The target is a phage head completion protein from Clostridium. Its site is a stretch of β-strands bearing charged and hydrophobic side chains, and the binder is a nanobody.

Target sequence: MNYNLNNKIEVWDKVEVENELGEIEHKFAKIKNIWSYVVPTGGTKKDNSAEIKIKVIIRKLSLKEINNSMYFIYNKQRFNIDYHLPRFDNNDFIEVYCTLVVE

Starting nanobody: QVQLVESGGGLVQVGGSLRLSCVVSGSTFSLLSIGWYRQAPGKRREMVADIDFEGDANYAGSVKGRFTISRDNAKKTSYLQMNNVKPEDTGVYYCRLGVEDGYWGQGTQVTVSS

Co-folded model of the target and the binder:
């Protein structure tokens, strides 16, 4: 299976940062850049009334762990991760199903 | 706690080169992306380059091919090598940790003379 992973996305996650008082704060931070294939919804949609669904295909080794605090940034737009599945026809890839945050 | 200090700014002739440094004090430098931003008078602060913890870099189109961002995790330092500078590169250059509501340095002035 050939994927043209030509969409560079940012991976953001929650990290712990020590503040001026020595207290631990949790802040979102850019962890890394990864290459992906970004595909609008795999299903039929008539319009974007409430939610825009995006499928993001990445190599498994690009992001060894996907946790529930992670999100992606692509073209300055935030993709919230709903769930992910390995590709059954090629175990080197993960399909990450996302919802675009409209602000 | 977390502090960022830029240095290396100054006056440089068009077509010249300049290297900026950003020293980060505090924890977790090697786990965070570092970005360089600039602000010209009367303009909004804009991203110039960033680099993730593995060394993968992004560049603004206006500087791609001329500027190089790098990092030395042992020294907790990011560098911005500016080559073939142009008058539009004039501005205050800031480094920033890639966290929400981020930590910024004080900035270092770069002035490109024609």
């Amino acid at each position: 299976m050939n994927y043209n992973l030509n969409n560079k996305i940012e991976v953001w996650d929650k990290v712990e940062v020590e503040n001026e008082l020595g207290e631990i704060e949790h802040k979102f931070a850019k962890i890394k850049n990864i290459w992906s294939y970004v595909v609008p919804t795999g299903g039929t949609k008539k319009d974007n009334s409430a939610e825009i669904k995006i499928k993001v295909i990445i190599r498994k080794l690009s992001l060894k762990e996907i946790n529930n605090s992670m999100y992606f940034i692509y073209n300055k737009q935030r993709f919230n991760i709903d769930y992910h599945l390995p590709r059954f026809d090629n175990n080197d890839f993960i399909e990450v199903y996302c919802t675009l945050v409209v602000e | 706690q977390v502090q960022l200090v830029e240095s290396g700014g100054g006056l440089v002739q068009v077509g010249g080169s300049l290297r900026l440094s950003c020293v980060v004090s505090g924890s977790t430098f090697s786990l965070l992306s570092i970005g360089w931003y600039r602000q010209a008078p009367g303009k909004r602060r804009e991203m110039v380059a960033d680099i993730d913890f593995e060394g993968d870099a992004n560049y603004a189109g206006s500087v791609k091919g001329r500027f190089t961002i790098s990092r030395d995790n042992a020294k907790k330092t990011s560098y911005l090598q500016m080559n073939n500078v142009k008058p539009e590169d004039t501005g205050v250059y800031y480094c920033r940790l890639g966290v929400e509501d981020g930590y910024w340095g004080q900035g270092t002035q770069v002035t490109v003379s024609s």

All structures and binding outcomes here are computed, not measured. Numbering is sequential along each chain, and every replacement is in the binder.

Q: Binder Phe53 (CDR2) rests on target Ile31 and Lys32, and binder Val99 (CDR3) on target Ala29. What does F53D/V99G do to binding?

A: It greatly impairs predicted binding, so the start remains the working design. No reliable pose emerges. Losing hydrophobic surface in both loops may be responsible.

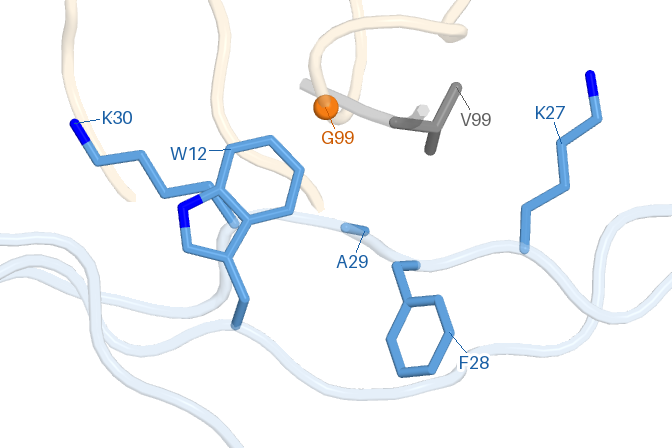
V99G laid onto the earlier pose near target Phe28 and Ala29, with the old side chain gray, the new orange and target residues blue. Dashes in these pictures mark polar contacts in a single prediction; the discussion ignores those that don't recur across predictions.

Q: Binder Asn58 (CDR2) hydrogen-bonds to target Lys8, and binder Tyr103 (CDR3) touches target Val17. Does N58D/Y103N tighten or loosen the complex?

A: Neither; the modelled complex is about as tight, and the pair is dropped. Asp58 only grazes target Lys8 and Asn33, and Asn103 has no lasting partner, suggesting that neither old contact is essential.

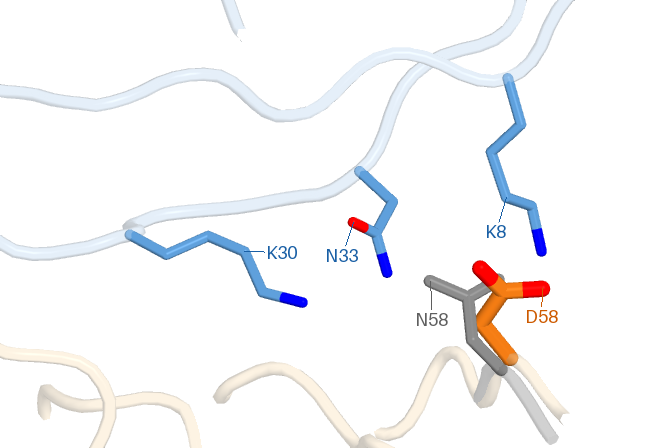
N58D beside target Lys8, Lys30 and Asn33.

Q: Binder Gly98 (CDR3) pairs its backbone with that of target Lys30, while binder Asn58 bonds to target Lys8. Would N58F/G98L disrupt binding?

A: No, it enhances predicted binding and becomes the working design. Phe58 lies against target Lys8, and Leu98 keeps the backbone bond while covering target Lys30. Lysine's long hydrocarbon stem suits nonpolar neighbours, which probably outweighs the lost salt bridge between binder Asp56 and target Lys8.

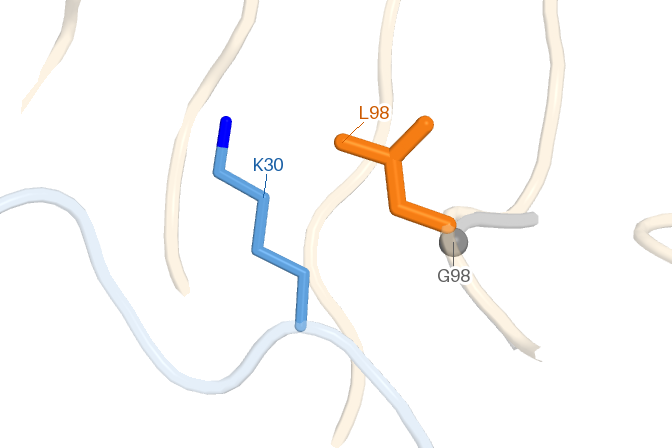
G98L beside target Lys30.

Q: In CDR2, Asp50 forms a salt bridge with target Lys30 and a hydrogen bond with target Asn33, and binder Asp52 leans on target Lys32. Explain what D50Y/D52L does to binding.

A: It severely impairs predicted binding and is discarded. The binder cannot be placed with confidence, plausibly because two acids facing lysines give way to bulkier, uncharged groups.

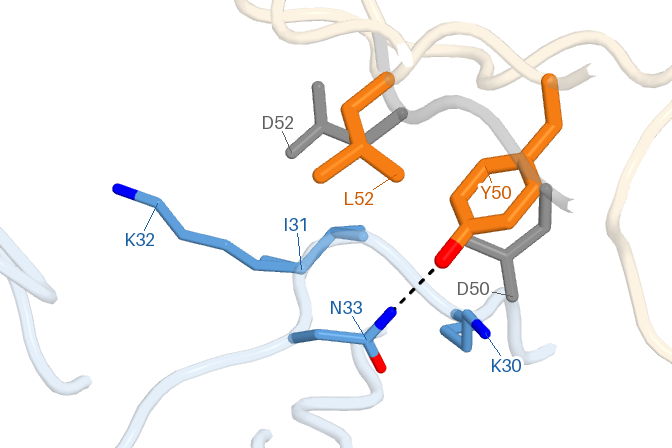
D50Y/D52L near target Lys30, Lys32 and Asn33.

Q: Binder Ser27 (CDR1) has no regular partner, and binder Tyr103 now hydrogen-bonds to target Lys27. Does S27Y/Y103R tighten or loosen the complex?

A: Neither, in the model, so the working design stands. Binder Tyr27 and Leu32 reach target Val17, while Arg103 holds nothing and binder Gln1 leaves target Glu20. The gains and losses may cancel.

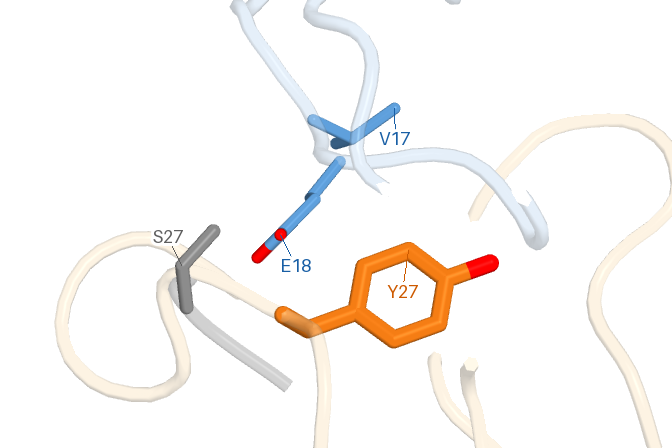
S27Y beside target Val17 and Glu18.

Q: In CDR1, Ser27 is unengaged and Thr28 brushes target Glu16. Would S27E/T28S disrupt binding?

A: No, predicted binding looks undisturbed, and neither replacement is kept. Glu27 skims target Glu18, and Ser28 hydrogen-bonds to the backbone of target Glu16. Such a bond may merely replace one to water.

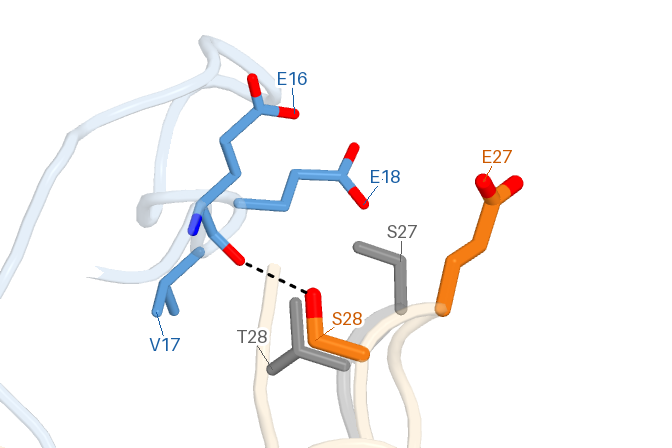
S27E/T28S along target Glu16, Val17 and Glu18.

Q: Binder Asp50 engages target Lys30 and Asn33, and binder Tyr103 bonds to target Lys27. What does D50L/Y103F do to binding?

A: It sharply impairs predicted binding and is rejected, leaving no dependable pose. Since position 103 has tolerated larger changes, the lost Asp50 carboxylate is the likelier cause.

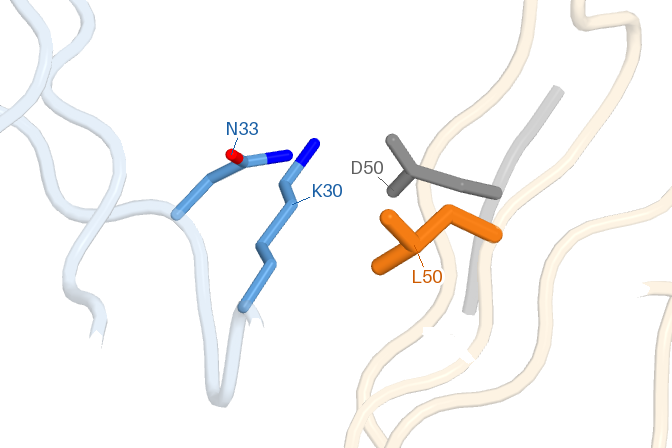
D50L beside target Lys30 and Asn33.

Q: In CDR1, Thr28 only just reaches target Glu16, and binder Leu32 grazes target Val15 and Ala29. Does T28L/L32V tighten or loosen the complex?

A: It tightens the modelled complex, and both replacements join the working design. Leu28 settles on target Val15 and Val17, and Val32 on target Val15 and Ala29. Together they probably shield this hydrophobic patch from water more fully.

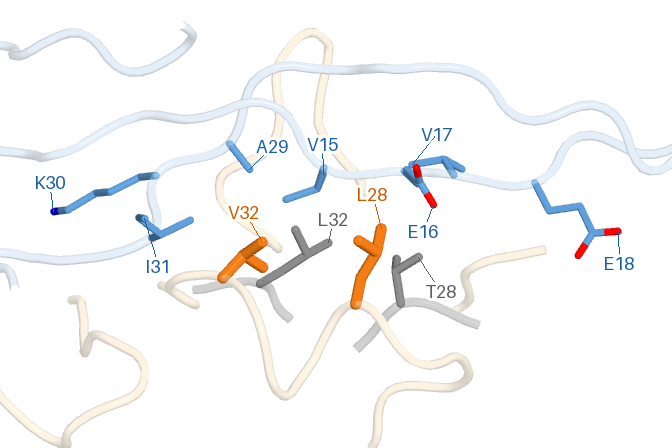
T28L/L32V near target Val15, Val17 and Ala29.

Q: Binder Leu28 covers target Val15 and Val17, and binder Leu98 lies along target Lys30. Would L28T/L98G disrupt binding?

A: Yes, predicted binding weakens, so both leucines stay. Thr28 bonds to the backbone of target Glu16, and Gly98 retains only its backbone bond to target Lys30. The new hydrogen bonds, even with contacts gained elsewhere, apparently cannot repay the lost nonpolar packing.

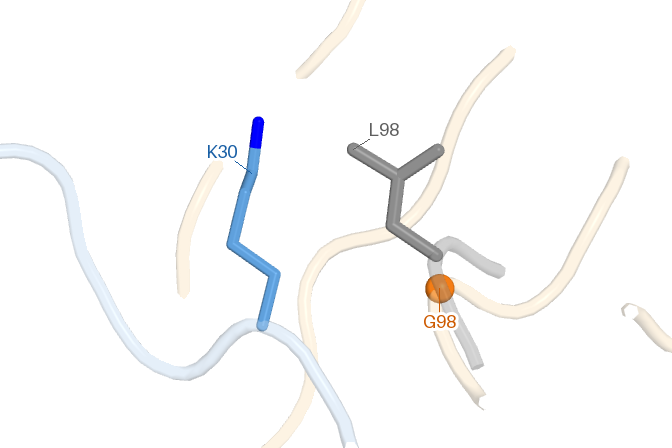
L98G beside target Lys30.

Q: Binder Ser33 (CDR1) sits against target Lys30, bonding to its backbone through both backbone and hydroxyl. Binder Glu54 (CDR2) forms a salt bridge with target Lys32. Explain what S33G/E54H does to binding.

A: It greatly impairs predicted binding and is set aside. Gly33 scarcely meets target Lys30, and His54 finds no stable partner. A more flexible backbone, the missing charge pair or both could explain this.

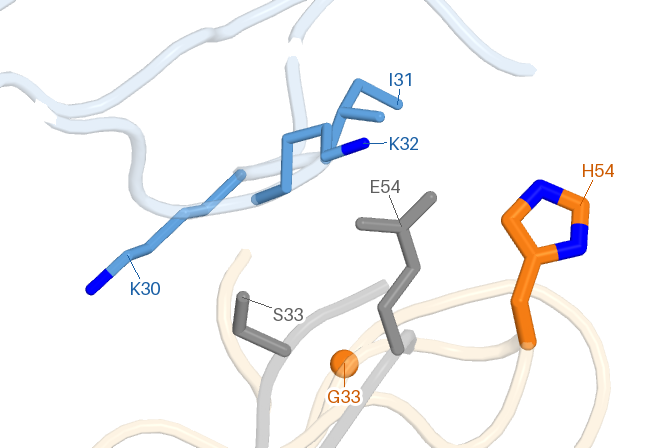
S33G/E54H near target Lys30, Ile31 and Lys32.

Q: Binder Asp52 touches target Lys32 and bonds to the backbone of target Asn33. Binder Phe58 now rests on target Lys8, Asn33 and Trp35. Does D52I/F58N tighten or loosen the complex?

A: It loosens the modelled complex considerably and is not kept. Ile52 still touches target Lys32 but loses the hydrogen bond, and Asn58 makes only glancing contacts. Binder Asp50, Phe53 and Glu54 also lose interactions, suggesting that the disturbance spreads through CDR2.

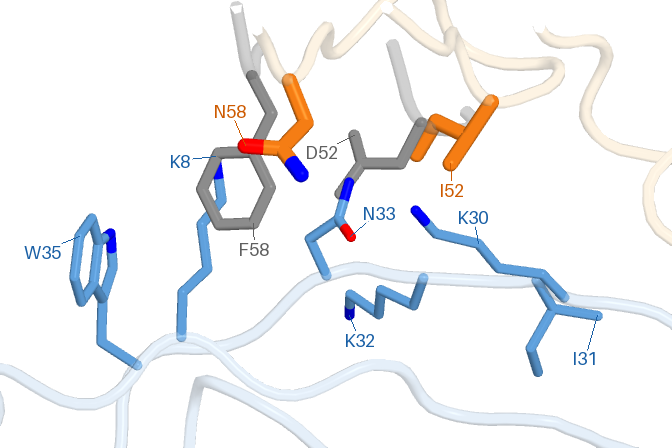
D52I/F58N near target Lys8, Lys32, Asn33 and Trp35.

Q: Binder Asp56 (CDR2) brushes target Asn33, and binder Tyr103 bonds to target Lys27. Would D56E/Y103S disrupt binding?

A: No, predicted binding is much the same, and the working design stands. Neither new residue holds the target steadily, so both old side chains seem to contribute little.

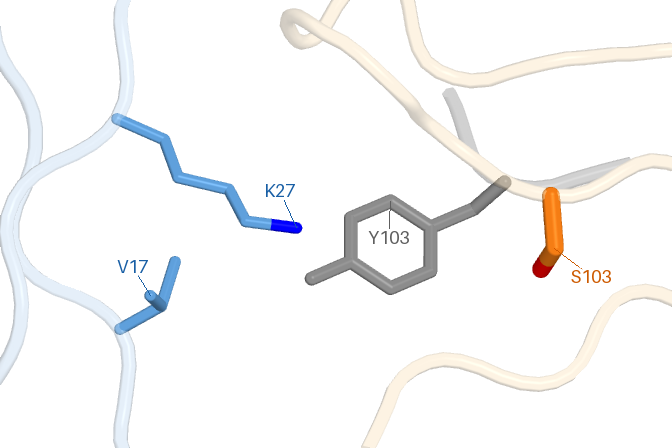
Y103S near target Val17 and Lys27.

Q: Binder Ser33 and Asp50 both hold target Lys30, and Asp50 also bonds to target Asn33. What does S33R/D50Q do to binding?

A: It severely impairs predicted binding and is discarded. No trustworthy pose remains, but removing an acid and adding a bulky positive group beside a lysine would plausibly cause repulsion and crowding.

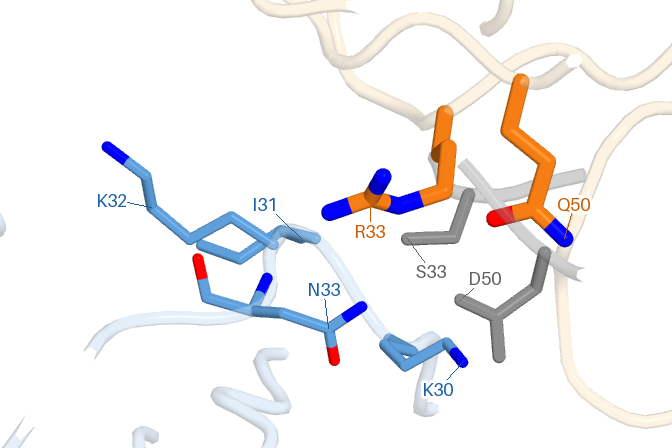
S33R/D50Q near target Lys30, Lys32 and Asn33.

Q: Binder Ser33 bonds to the backbone of target Lys30, and binder Asp56 skims target Asn33. Does S33Q/D56W tighten or loosen the complex?

A: It loosens the modelled complex and is dropped. Gln33 keeps the backbone pairing, forms a side-chain bond to target Lys30 and also reaches target Lys32, while Trp56 has no lasting contact. These contacts do not explain the decline.

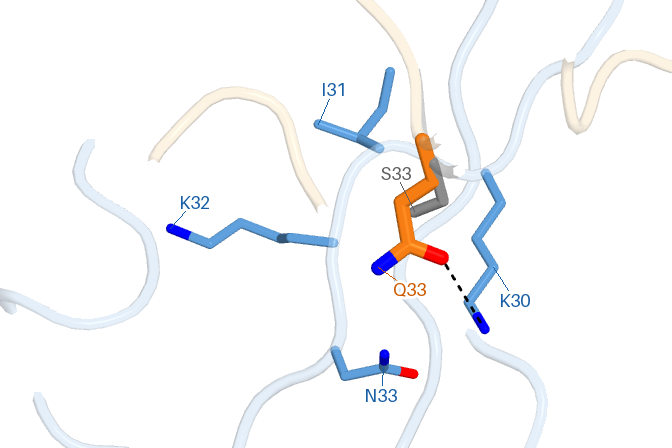
S33Q beside target Lys30 and Lys32.

Q: Binder Phe53 rests on target Ile31 and Lys32, and binder Asp56 grazes target Asn33. Would F53N/D56W disrupt binding?

A: No, predicted binding looks undisturbed, and the working design is retained. Asn53 touches target Ile31 and pairs with its backbone, Trp56 stays unengaged, and binder Asp50 loses its bond to target Asn33. The ring at 53 seems dispensable, and tolerance of D56W here points to Gln33, perhaps its bulk, as the previous round's problem.

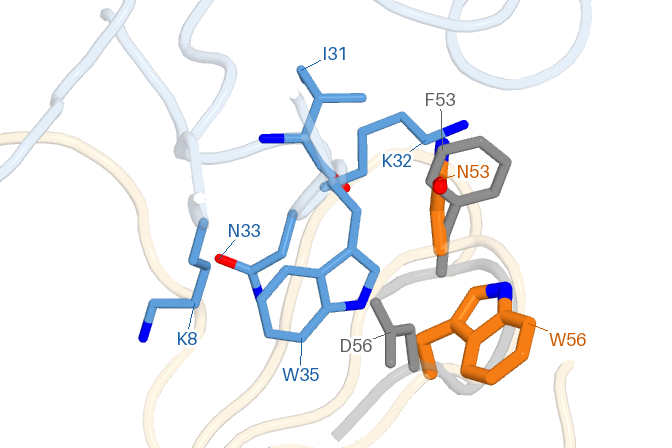
F53N/D56W near target Ile31, Lys32 and Asn33.

Q: Binder Leu31 (CDR1) lightly touches target Ile31, and binder Ser33 bonds to target Lys30 through backbone and hydroxyl. Explain what L31I/S33A does to binding.

A: It enhances predicted binding and becomes the working design. Ala33 keeps the backbone pairing and packing with target Lys30 without a hydroxyl. Binder Ile31 only grazes target Val15 and Ile31, and binder Phe53 slips off the latter. A methyl group may suit the lysine stem, though this round cannot separate the two replacements.

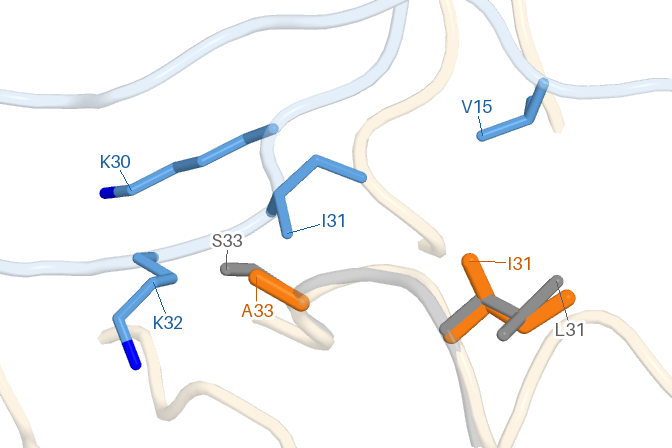
L31I/S33A near target Val15, Lys30 and Ile31.

The best design overall carries T28L/L31I/L32V/S33A/N58F/G98L and is predicted to bind far better than the start.

Final nanobody: QVQLVESGGGLVQVGGSLRLSCVVSGSLFSIVAIGWYRQAPGKRREMVADIDFEGDAFYAGSVKGRFTISRDNAKKTSYLQMNNVKPEDTGVYYCRLLVEDGYWGQGTQVTVSS

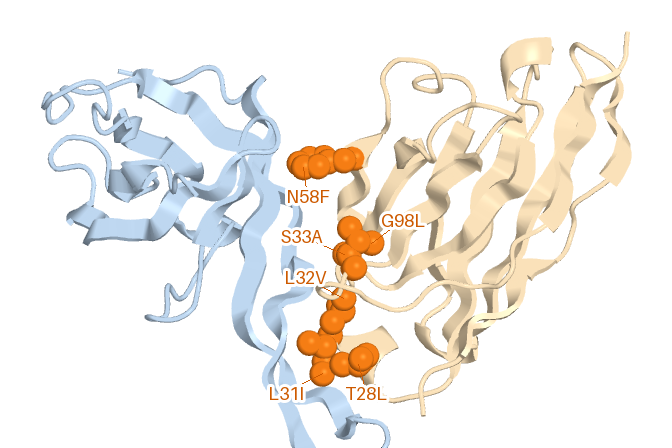
The final complex, with the target pale blue, the binder pale orange and side chains that differ from the start as orange spheres.

The predictions favor a binder that pairs backbones with the target and surrounds those bonds with nonpolar packing. Binder positions 33 and 98 bond to the backbone of target Lys30, and position 100 to that of target Phe28. Favored side chains are aliphatic at 28 and 32, over target Val15, Val17 and Ala29; aromatic at 58, against target Lys8 and Trp35; and leucine at 98 with a small alanine at 33, along target Lys30. Acids at 50, 52 and 54 complement target Lys30, Lys32 and Asn33.

The predictions disfavor removing those acids, placing glycine or a long side chain at 33, and stripping hydrophobic side chains from 28, 58, 98 or probably 99. Changes at 27, 56 and 103 seem to offer little. Because every round pairs two replacements, each single-position preference remains an inference.